The binder covers a helix on the surface of penicillin-insensitive murein endopeptidase from Pseudoduganella, along with the strand and loops beside it. It is an 88-residue minibinder that meets this surface mainly with a four-stranded sheet.

Target sequence, possibly a single domain: MEPLSQLQPHDSRSYFMLPQAPEEAGYYVHGTPPNGGGQYAHPAMMTMILFVEREWANIDHRKFGVGNISLANGPEYKKHESHKNGLQVDIRPIRKDGRREAVYWYQADDYDQVATGKLIALFHAYPGVHRILFNDKHASPFVTPFKDHDHHFHVELTV

Starting binder: MVFPALNARKKDLGKPLSEEEIEKLKKEVEEIAKKNKVEILDMMVSKNSVSMAVEAESKEKLEKMLEELEELFDKKAGMELVRVIYYQ

This is the structural model for those sequences.
Amino acid sequence: MEPLSQLQPHDSRSYFMLPQAPEEAGYYVHGTPPNGGGQYAHPAMMTMILFVEREWANIDHRKFGVGNISLANGPEYKKHESHKNGLQVDIRPIRKDGRREAVYWYQADDYDQVATGKLIALFHAYPGVHRILFNDKHASPFVTPFKDHDHHFHVELTV
Amino acid sequence: MVFPALNARKKDLGKPLSEEEIEKLKKEVEEIAKKNKVEILDMMVSKNSVSMAVEAESKEKLEKMLEELEELFDKKAGMELVRVIYYQ
Repeated sequence: MEPLSQLQPHDSRSYFMLPQAPEEAGYYVHGTPPNGGGQYAHPAMMTMILFVEREWANIDHRKFGVGNISLANGPEYKKHESHKNGLQVDIRPIRKDGRREAVYWYQADDYDQVATGKLIALFHAYPGVHRILFNDKHASPFVTPFKDHDHHFHVELTV
Repeated sequence: MVFPALNARKKDLGKPLSEEEIEKLKKEVEEIAKKNKVEILDMMVSKNSVSMAVEAESKEKLEKMLEELEELFDKKAGMELVRVIYYQ
């Protein structure tokens, strides 16, 4: 097995940037800043995403989109109060066509509700998942609707 | 300091681990990590996969642990390592 490496700026919390979509990963990355600048993760968040992507790749060929987690150095870069501790992540719902783009849950011709529900269940299965915010209540029994959560779902861990 | 994030997956999805096998595998992974002085920061062992984040003092200690884990996963879990990710 060949090890992979990833260059990254120093993070004062000793968090590490999520691997930027290795070829065989079940996820792709997006977000701002580009190149993983908003994807610094607590070890538990890192492990959860790796668990979910491996389980997801076993059941579906489409990749899910991973967005923002945390900036390097967390609170030092002024941010929305959420996404400061590396324990919250935004995930894009699954598109029927598998394109690596956002989709709104109400775009019924493009949004795959069943697949998104399966993906949400995988995140929910990870120990320590506190809540999952998403406005499509019919996708999963594990979500709580919350404003502006129409084209991503938000997963929060406690440790 | 070396920070691998790693996955292993079942070679045959028709032969998932039982709950008893999962618990045994967790303990064996923990024993191998301790033996090689590699700290497990977080770990998930499921019926079809293992995911973990670790911290090692050196690449040498990490590589020794990975050799033992590869054998353990292959011989006792029917799994192969899929991904090992170093951070420097």

Every structure and outcome here is a computed prediction, and none has been measured. Each mutant is built on, and compared with, the best design so far, called the reference. Mutations are always in the binder.

## Met44Phe

Q: Is Met44Phe, in the second strand, predicted to improve on the reference?

A: No, it is a step backward. The ring touches the same target residues as methionine: Phe51, Tyr126 and Pro127. However, binder Asn7 and Ser46 lose hydrogen bonds to the target, suggesting that a flexible side chain fits this greasy patch with less disturbance.

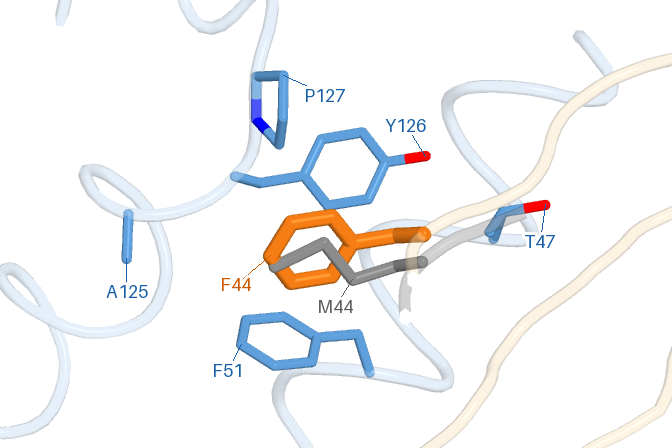
Met44Phe, with the old side chain gray, the new one orange, and target residues including Phe51, Tyr126 and Pro127 blue. These views use one predicted model apiece and draw its polar contacts as dashes; the text counts only contacts that most of the models share.

## Leu41Phe

Q: How does Leu41Phe, also in the second strand, affect the modelled complex?

A: It is strongly destabilised. Leucine rests against target Pro43, whereas the phenylalanine mutant has no reliable bound arrangement. The ring may be too bulky, but there are no dependable contacts to check.

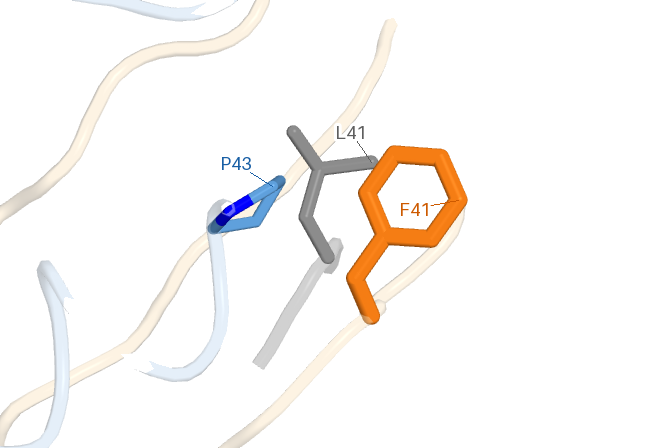
Leu41Phe beside target Pro43.

## Leu41His

Q: Does Leu41His preserve, improve or reduce predicted binding?

A: It reduces it. Histidine still reaches target Pro43, while binder Leu81 loses touch with target Met1. With both rings faring poorly, the proline seems to prefer an aliphatic partner.

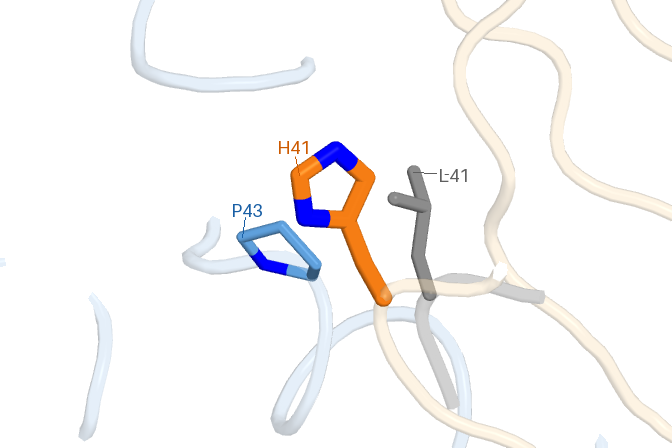
Leu41His beside target Pro43.

## Ala53Thr

Q: Does the model favor Ala53Thr, in the third strand?

A: Yes, by a large margin. Alanine touches only target Pro43. Threonine lies against target Met46 and Thr47 and hydrogen-bonds with the latter. Its methyl and hydroxyl plausibly suit this partly greasy, partly polar stretch of helix, outweighing a lost salt bridge between binder Arg83 and target Glu53. This mutant becomes the reference.

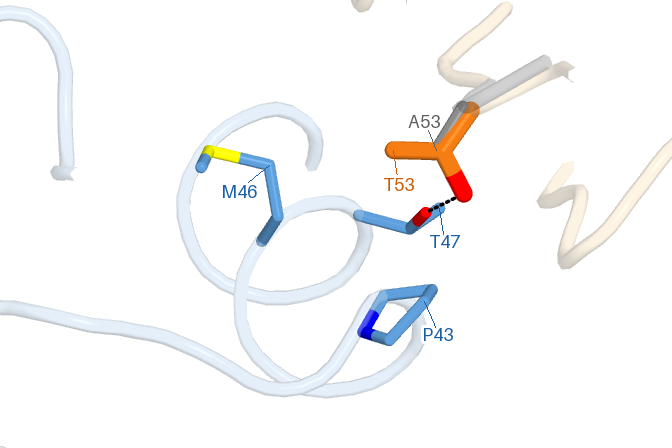
Ala53Thr with target Pro43, Met46 and Thr47.

## Met44Phe and Tyr86Ala

Q: What do Met44Phe and Tyr86Ala together do to the predicted bound state?

A: They destabilise it greatly. Binder Phe44 again keeps methionine's partners. In the fourth strand, Tyr86 covers target Pro3 and pairs its backbone with target Leu4 and Gln6, but alanine only grazes that strand. Removing the ring may loosen the pairing, though Met44Phe could share the blame.

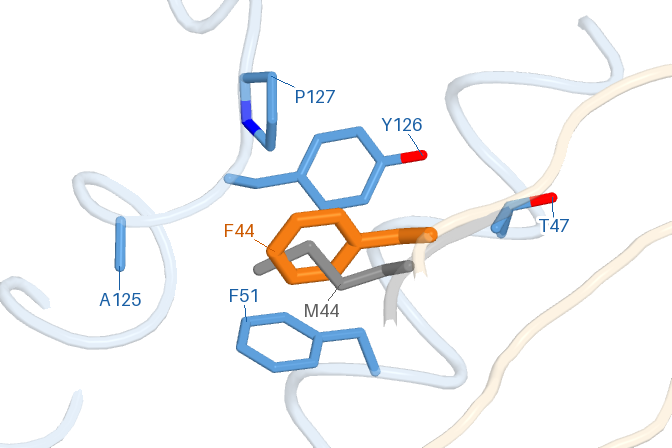
Met44Phe with target Phe51, Tyr126 and Pro127.

## Tyr87Leu

Q: Is predicted binding kept, raised or lowered by Tyr87Leu, in the fourth strand?

A: It is sharply lowered. Tyrosine touches target Gln6, Gln8, Phe16 and Met17, and hydrogen-bonds to the Met17 backbone. Leucine settles against target Phe16, Pro19 and Met46 without that bond, and the binder shifts. Tyrosine's reach and hydroxyl probably anchor this end.

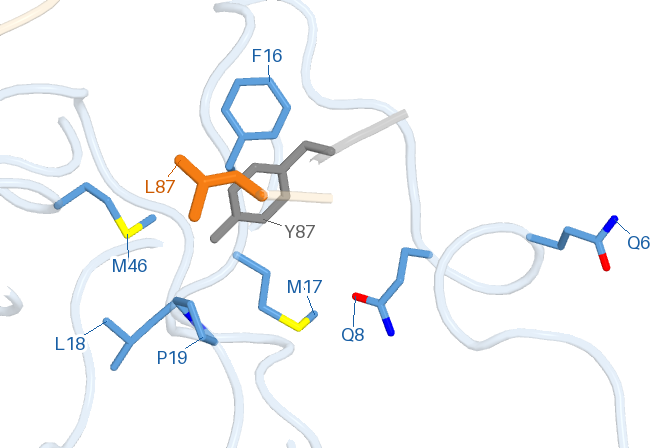
Tyr87Leu with target Gln6, Gln8, Phe16, Met17, Pro19 and Met46.

## Met44Phe and Tyr87His

Q: Is Met44Phe with Tyr87His expected to beat the reference?

A: No, it falls behind. Binder Phe44 keeps the usual neighbours. His87 retains target Gln8 and Phe16 but misses Gln6 and the Met17 backbone, perhaps because it is shorter. Binder Asn7 also loses its hydrogen bonds. Either mutation could be responsible.

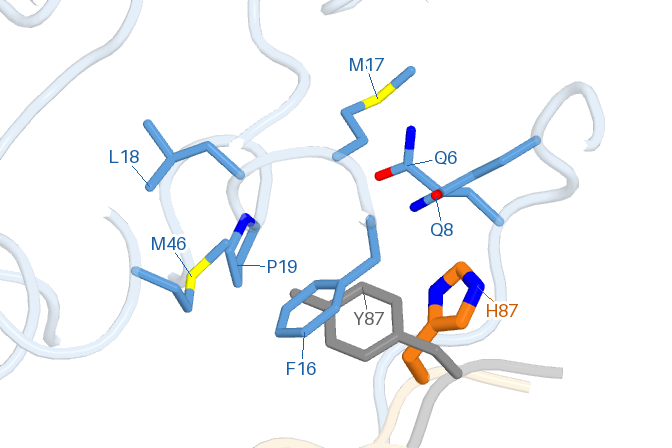
Tyr87His with target Gln6, Gln8, Phe16 and Met17.

## Ser49Thr and Ser51Ala

Q: How does the modelled complex respond to Ser49Thr and Ser51Ala, both in the third strand?

A: It is stabilised. Binder Thr49 keeps serine's hydrogen bond to target Glu55 and adds packing against target Phe51. Binder Ala51 gives up hydrogen bonds to the helix backbone but nestles among target Thr47, Leu50 and Phe51. Better nonpolar contact is a likely explanation, although neither mutation is tested alone. Both join the reference.

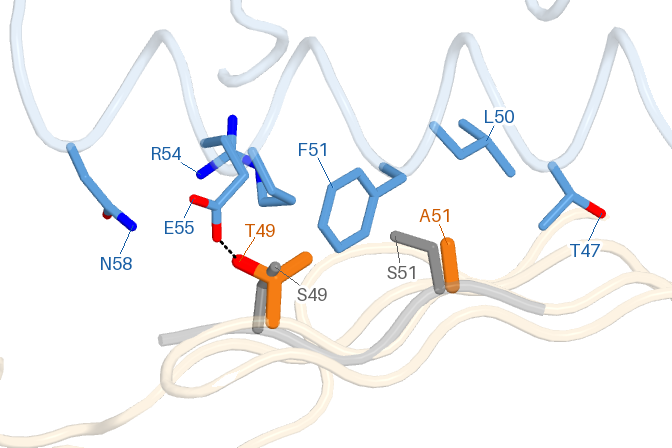
Ser49Thr and Ser51Ala with target Thr47, Leu50, Phe51, Arg54 and Glu55.

## Arg83Lys

Q: Does Arg83Lys, in the fourth strand, strengthen, weaken or preserve predicted binding?

A: It preserves it. In the current reference, arginine again forms a salt bridge with target Glu53, near the like-charged target Arg54. Lysine does the same and adds contact with target Ala25 and Leu50, while binder Thr53 loses some packing. The trade appears even, so arginine stays.

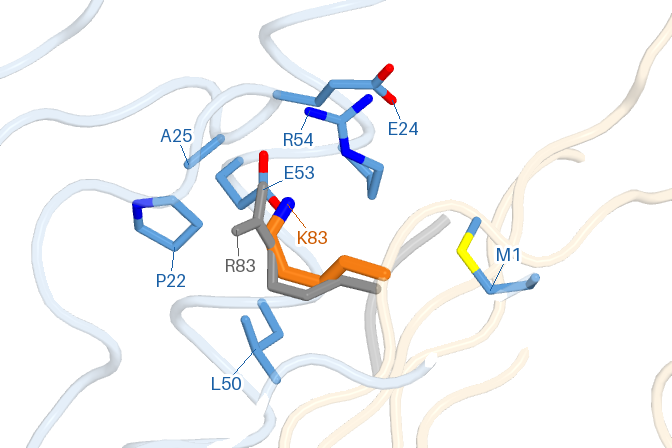
Arg83Lys with target Pro22, Ala25, Leu50, Glu53 and Arg54.

## Ala51Ile

Q: Is Ala51Ile a predicted improvement?

A: No, it is a long step backward. Isoleucine meets the same target residues, Thr47, Leu50 and Phe51, but binder Asn7 loses its hydrogen bonds and binder Leu13 leaves target Asn58. Where serine and alanine fit, a larger branched side chain may wedge sheet and helix apart.

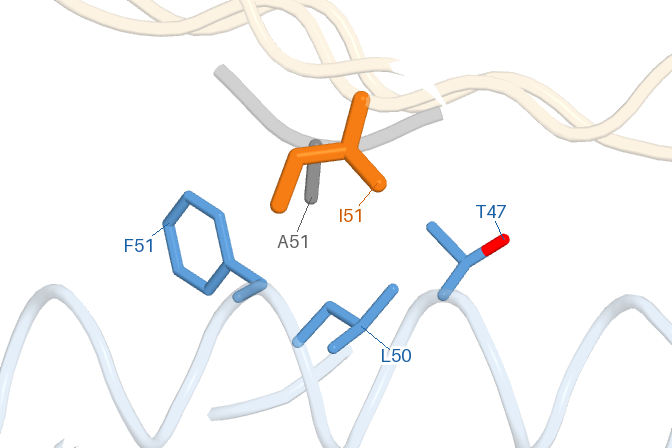
Ala51Ile with target Thr47, Leu50 and Phe51.

## Leu13Lys and Leu81Phe

Q: What is the computed effect of Leu13Lys and Leu81Phe on the bound state?

A: It is essentially unaltered. Binder loop residue 13 loses its contact with target Asn58, while Phe81, in the fourth strand, leans on target Met1, which leucine only brushes. These changes may cancel, or both may matter little. Neither is kept.

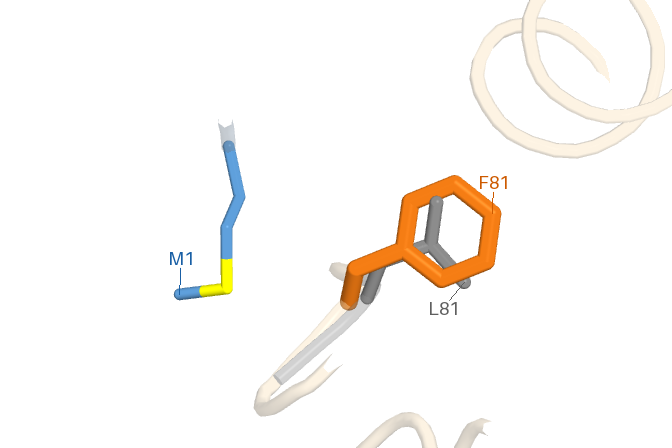
Leu81Phe beside target Met1.

## Asn7Arg and Tyr87Phe

Q: With Asn7Arg and Tyr87Phe, does predicted binding hold, rise or fall?

A: It falls. In the first strand, arginine trades asparagine's hydrogen bonds to target Glu53 and the Leu50 backbone for a Glu53 salt bridge, placing positive charge near target Arg54. Binder Phe87, lacking a hydroxyl, loses the bond to target Met17 and takes the same partners as leucine did. Either change could account for the decline.

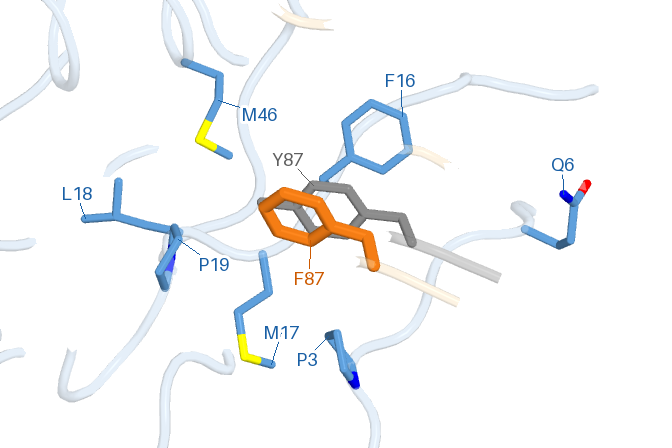
Tyr87Phe with target Gln6, Phe16, Met17, Pro19 and Met46.

## Leu81Val and Arg83Gln

Q: Are Leu81Val and Arg83Gln predicted to outperform the reference?

A: No, the result is roughly equal. Valine drops a marginal contact with target Met1. Glutamine replaces the salt bridge to target Glu53 with a hydrogen bond and removes the charge near target Arg54. Lost attraction may be balanced by lost repulsion. The reference stands.

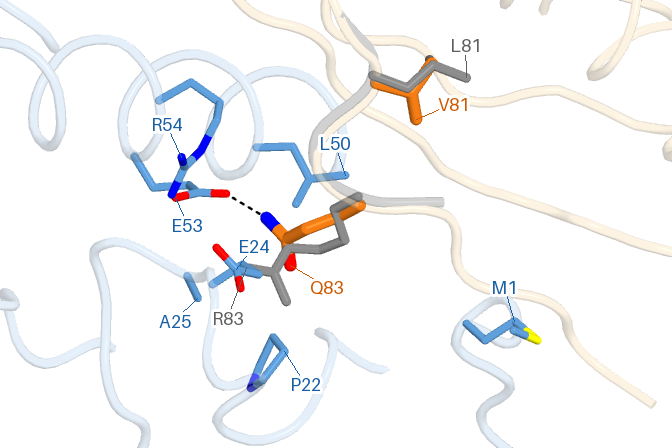
Arg83Gln and Leu81Val with target Met1, Glu24, Glu53 and Arg54.

## Asp42Asn and Asn48Lys

Q: How do Asp42Asn and Asn48Lys affect the modelled bound state?

A: They leave it about the same. In the second strand, binder residue 42 switches its hydrogen bond from target Tyr126 to Thr47, apparently a fair exchange. Binder loop residue 48 only skims target Glu55 and Asn58 in either form. Neither mutation is carried forward.

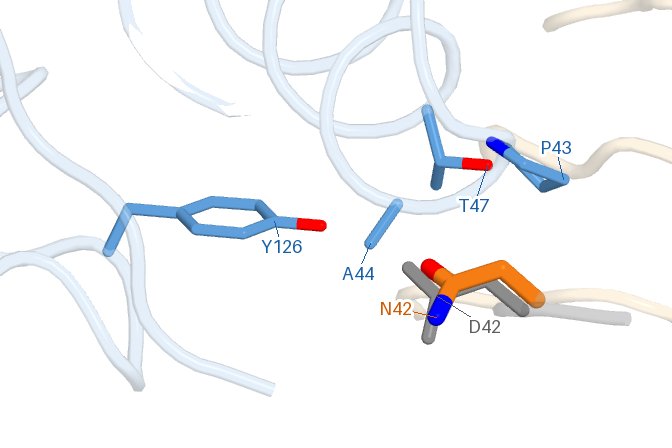
Asp42Asn with target Pro43, Ala44, Thr47 and Tyr126.

## Glu57Lys

Q: Is expected binding preserved, improved or reduced by Glu57Lys?

A: It is preserved. This binder loop position makes no lasting contact with the target before or after, which probably explains why reversing its charge does so little. Glutamate stays.

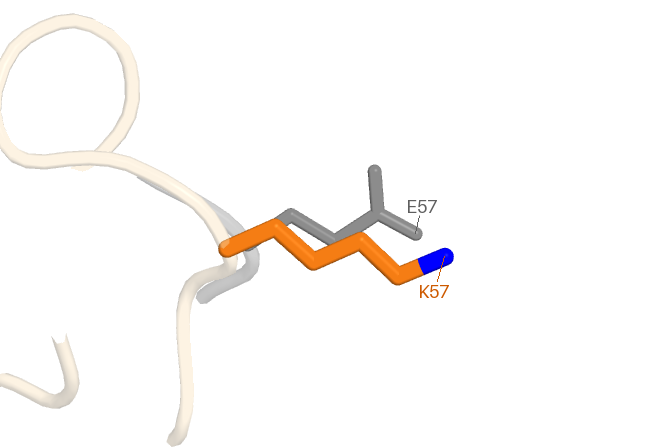
Glu57Lys, with no target residue close enough to be drawn.

## What this target wants

The best design carries Ala53Thr, Ser49Thr and Ser51Ala. Its modelled interface is confident, and it is predicted to be far better than the start.

Final binder: MVFPALNARKKDLGKPLSEEEIEKLKKEVEEIAKKNKVEILDMMVSKNTVAMTVEAESKEKLEKMLEELEELFDKKAGMELVRVIYYQ

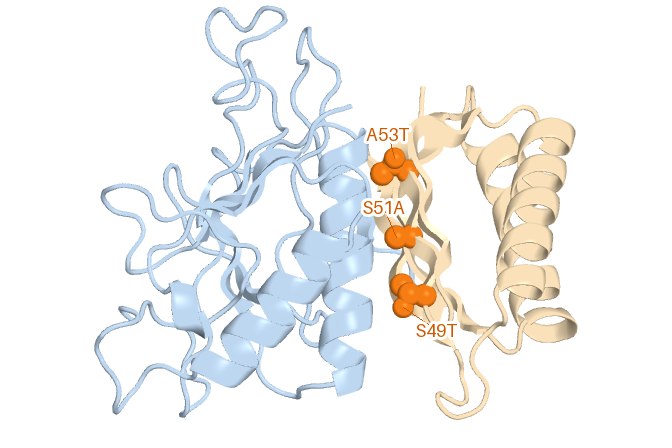
The final complex, with the target pale blue, the binder pale orange, and side chains that differ from the start as orange spheres.

Along the target helix, the predictions favor compact side chains. Binder position 53 suits threonine, which both packs and hydrogen-bonds at target Thr47. Threonine at binder 49 and alanine at 51 work as a pair around target Phe51, and bulk at 51 is best avoided. At binder 41 and 44, leucine and methionine do better than the rings tried.

Beside the helix, the predictions favor keeping binder Val84 and Tyr86 paired with the target's strand, and Tyr87 hydrogen-bonded to the target Met17 backbone. Binder Asn7 also looks worth keeping, since its hydrogen bonds vanish in several poorer mutants, though the evidence for it and for Tyr86 is indirect.

Binder positions 13, 42, 48, 57, 81 and 83 tolerate the substitutions tried, mostly in pairs, without predicted gain. The modelled improvements come from small side chains on the third strand that fit closely against the helix.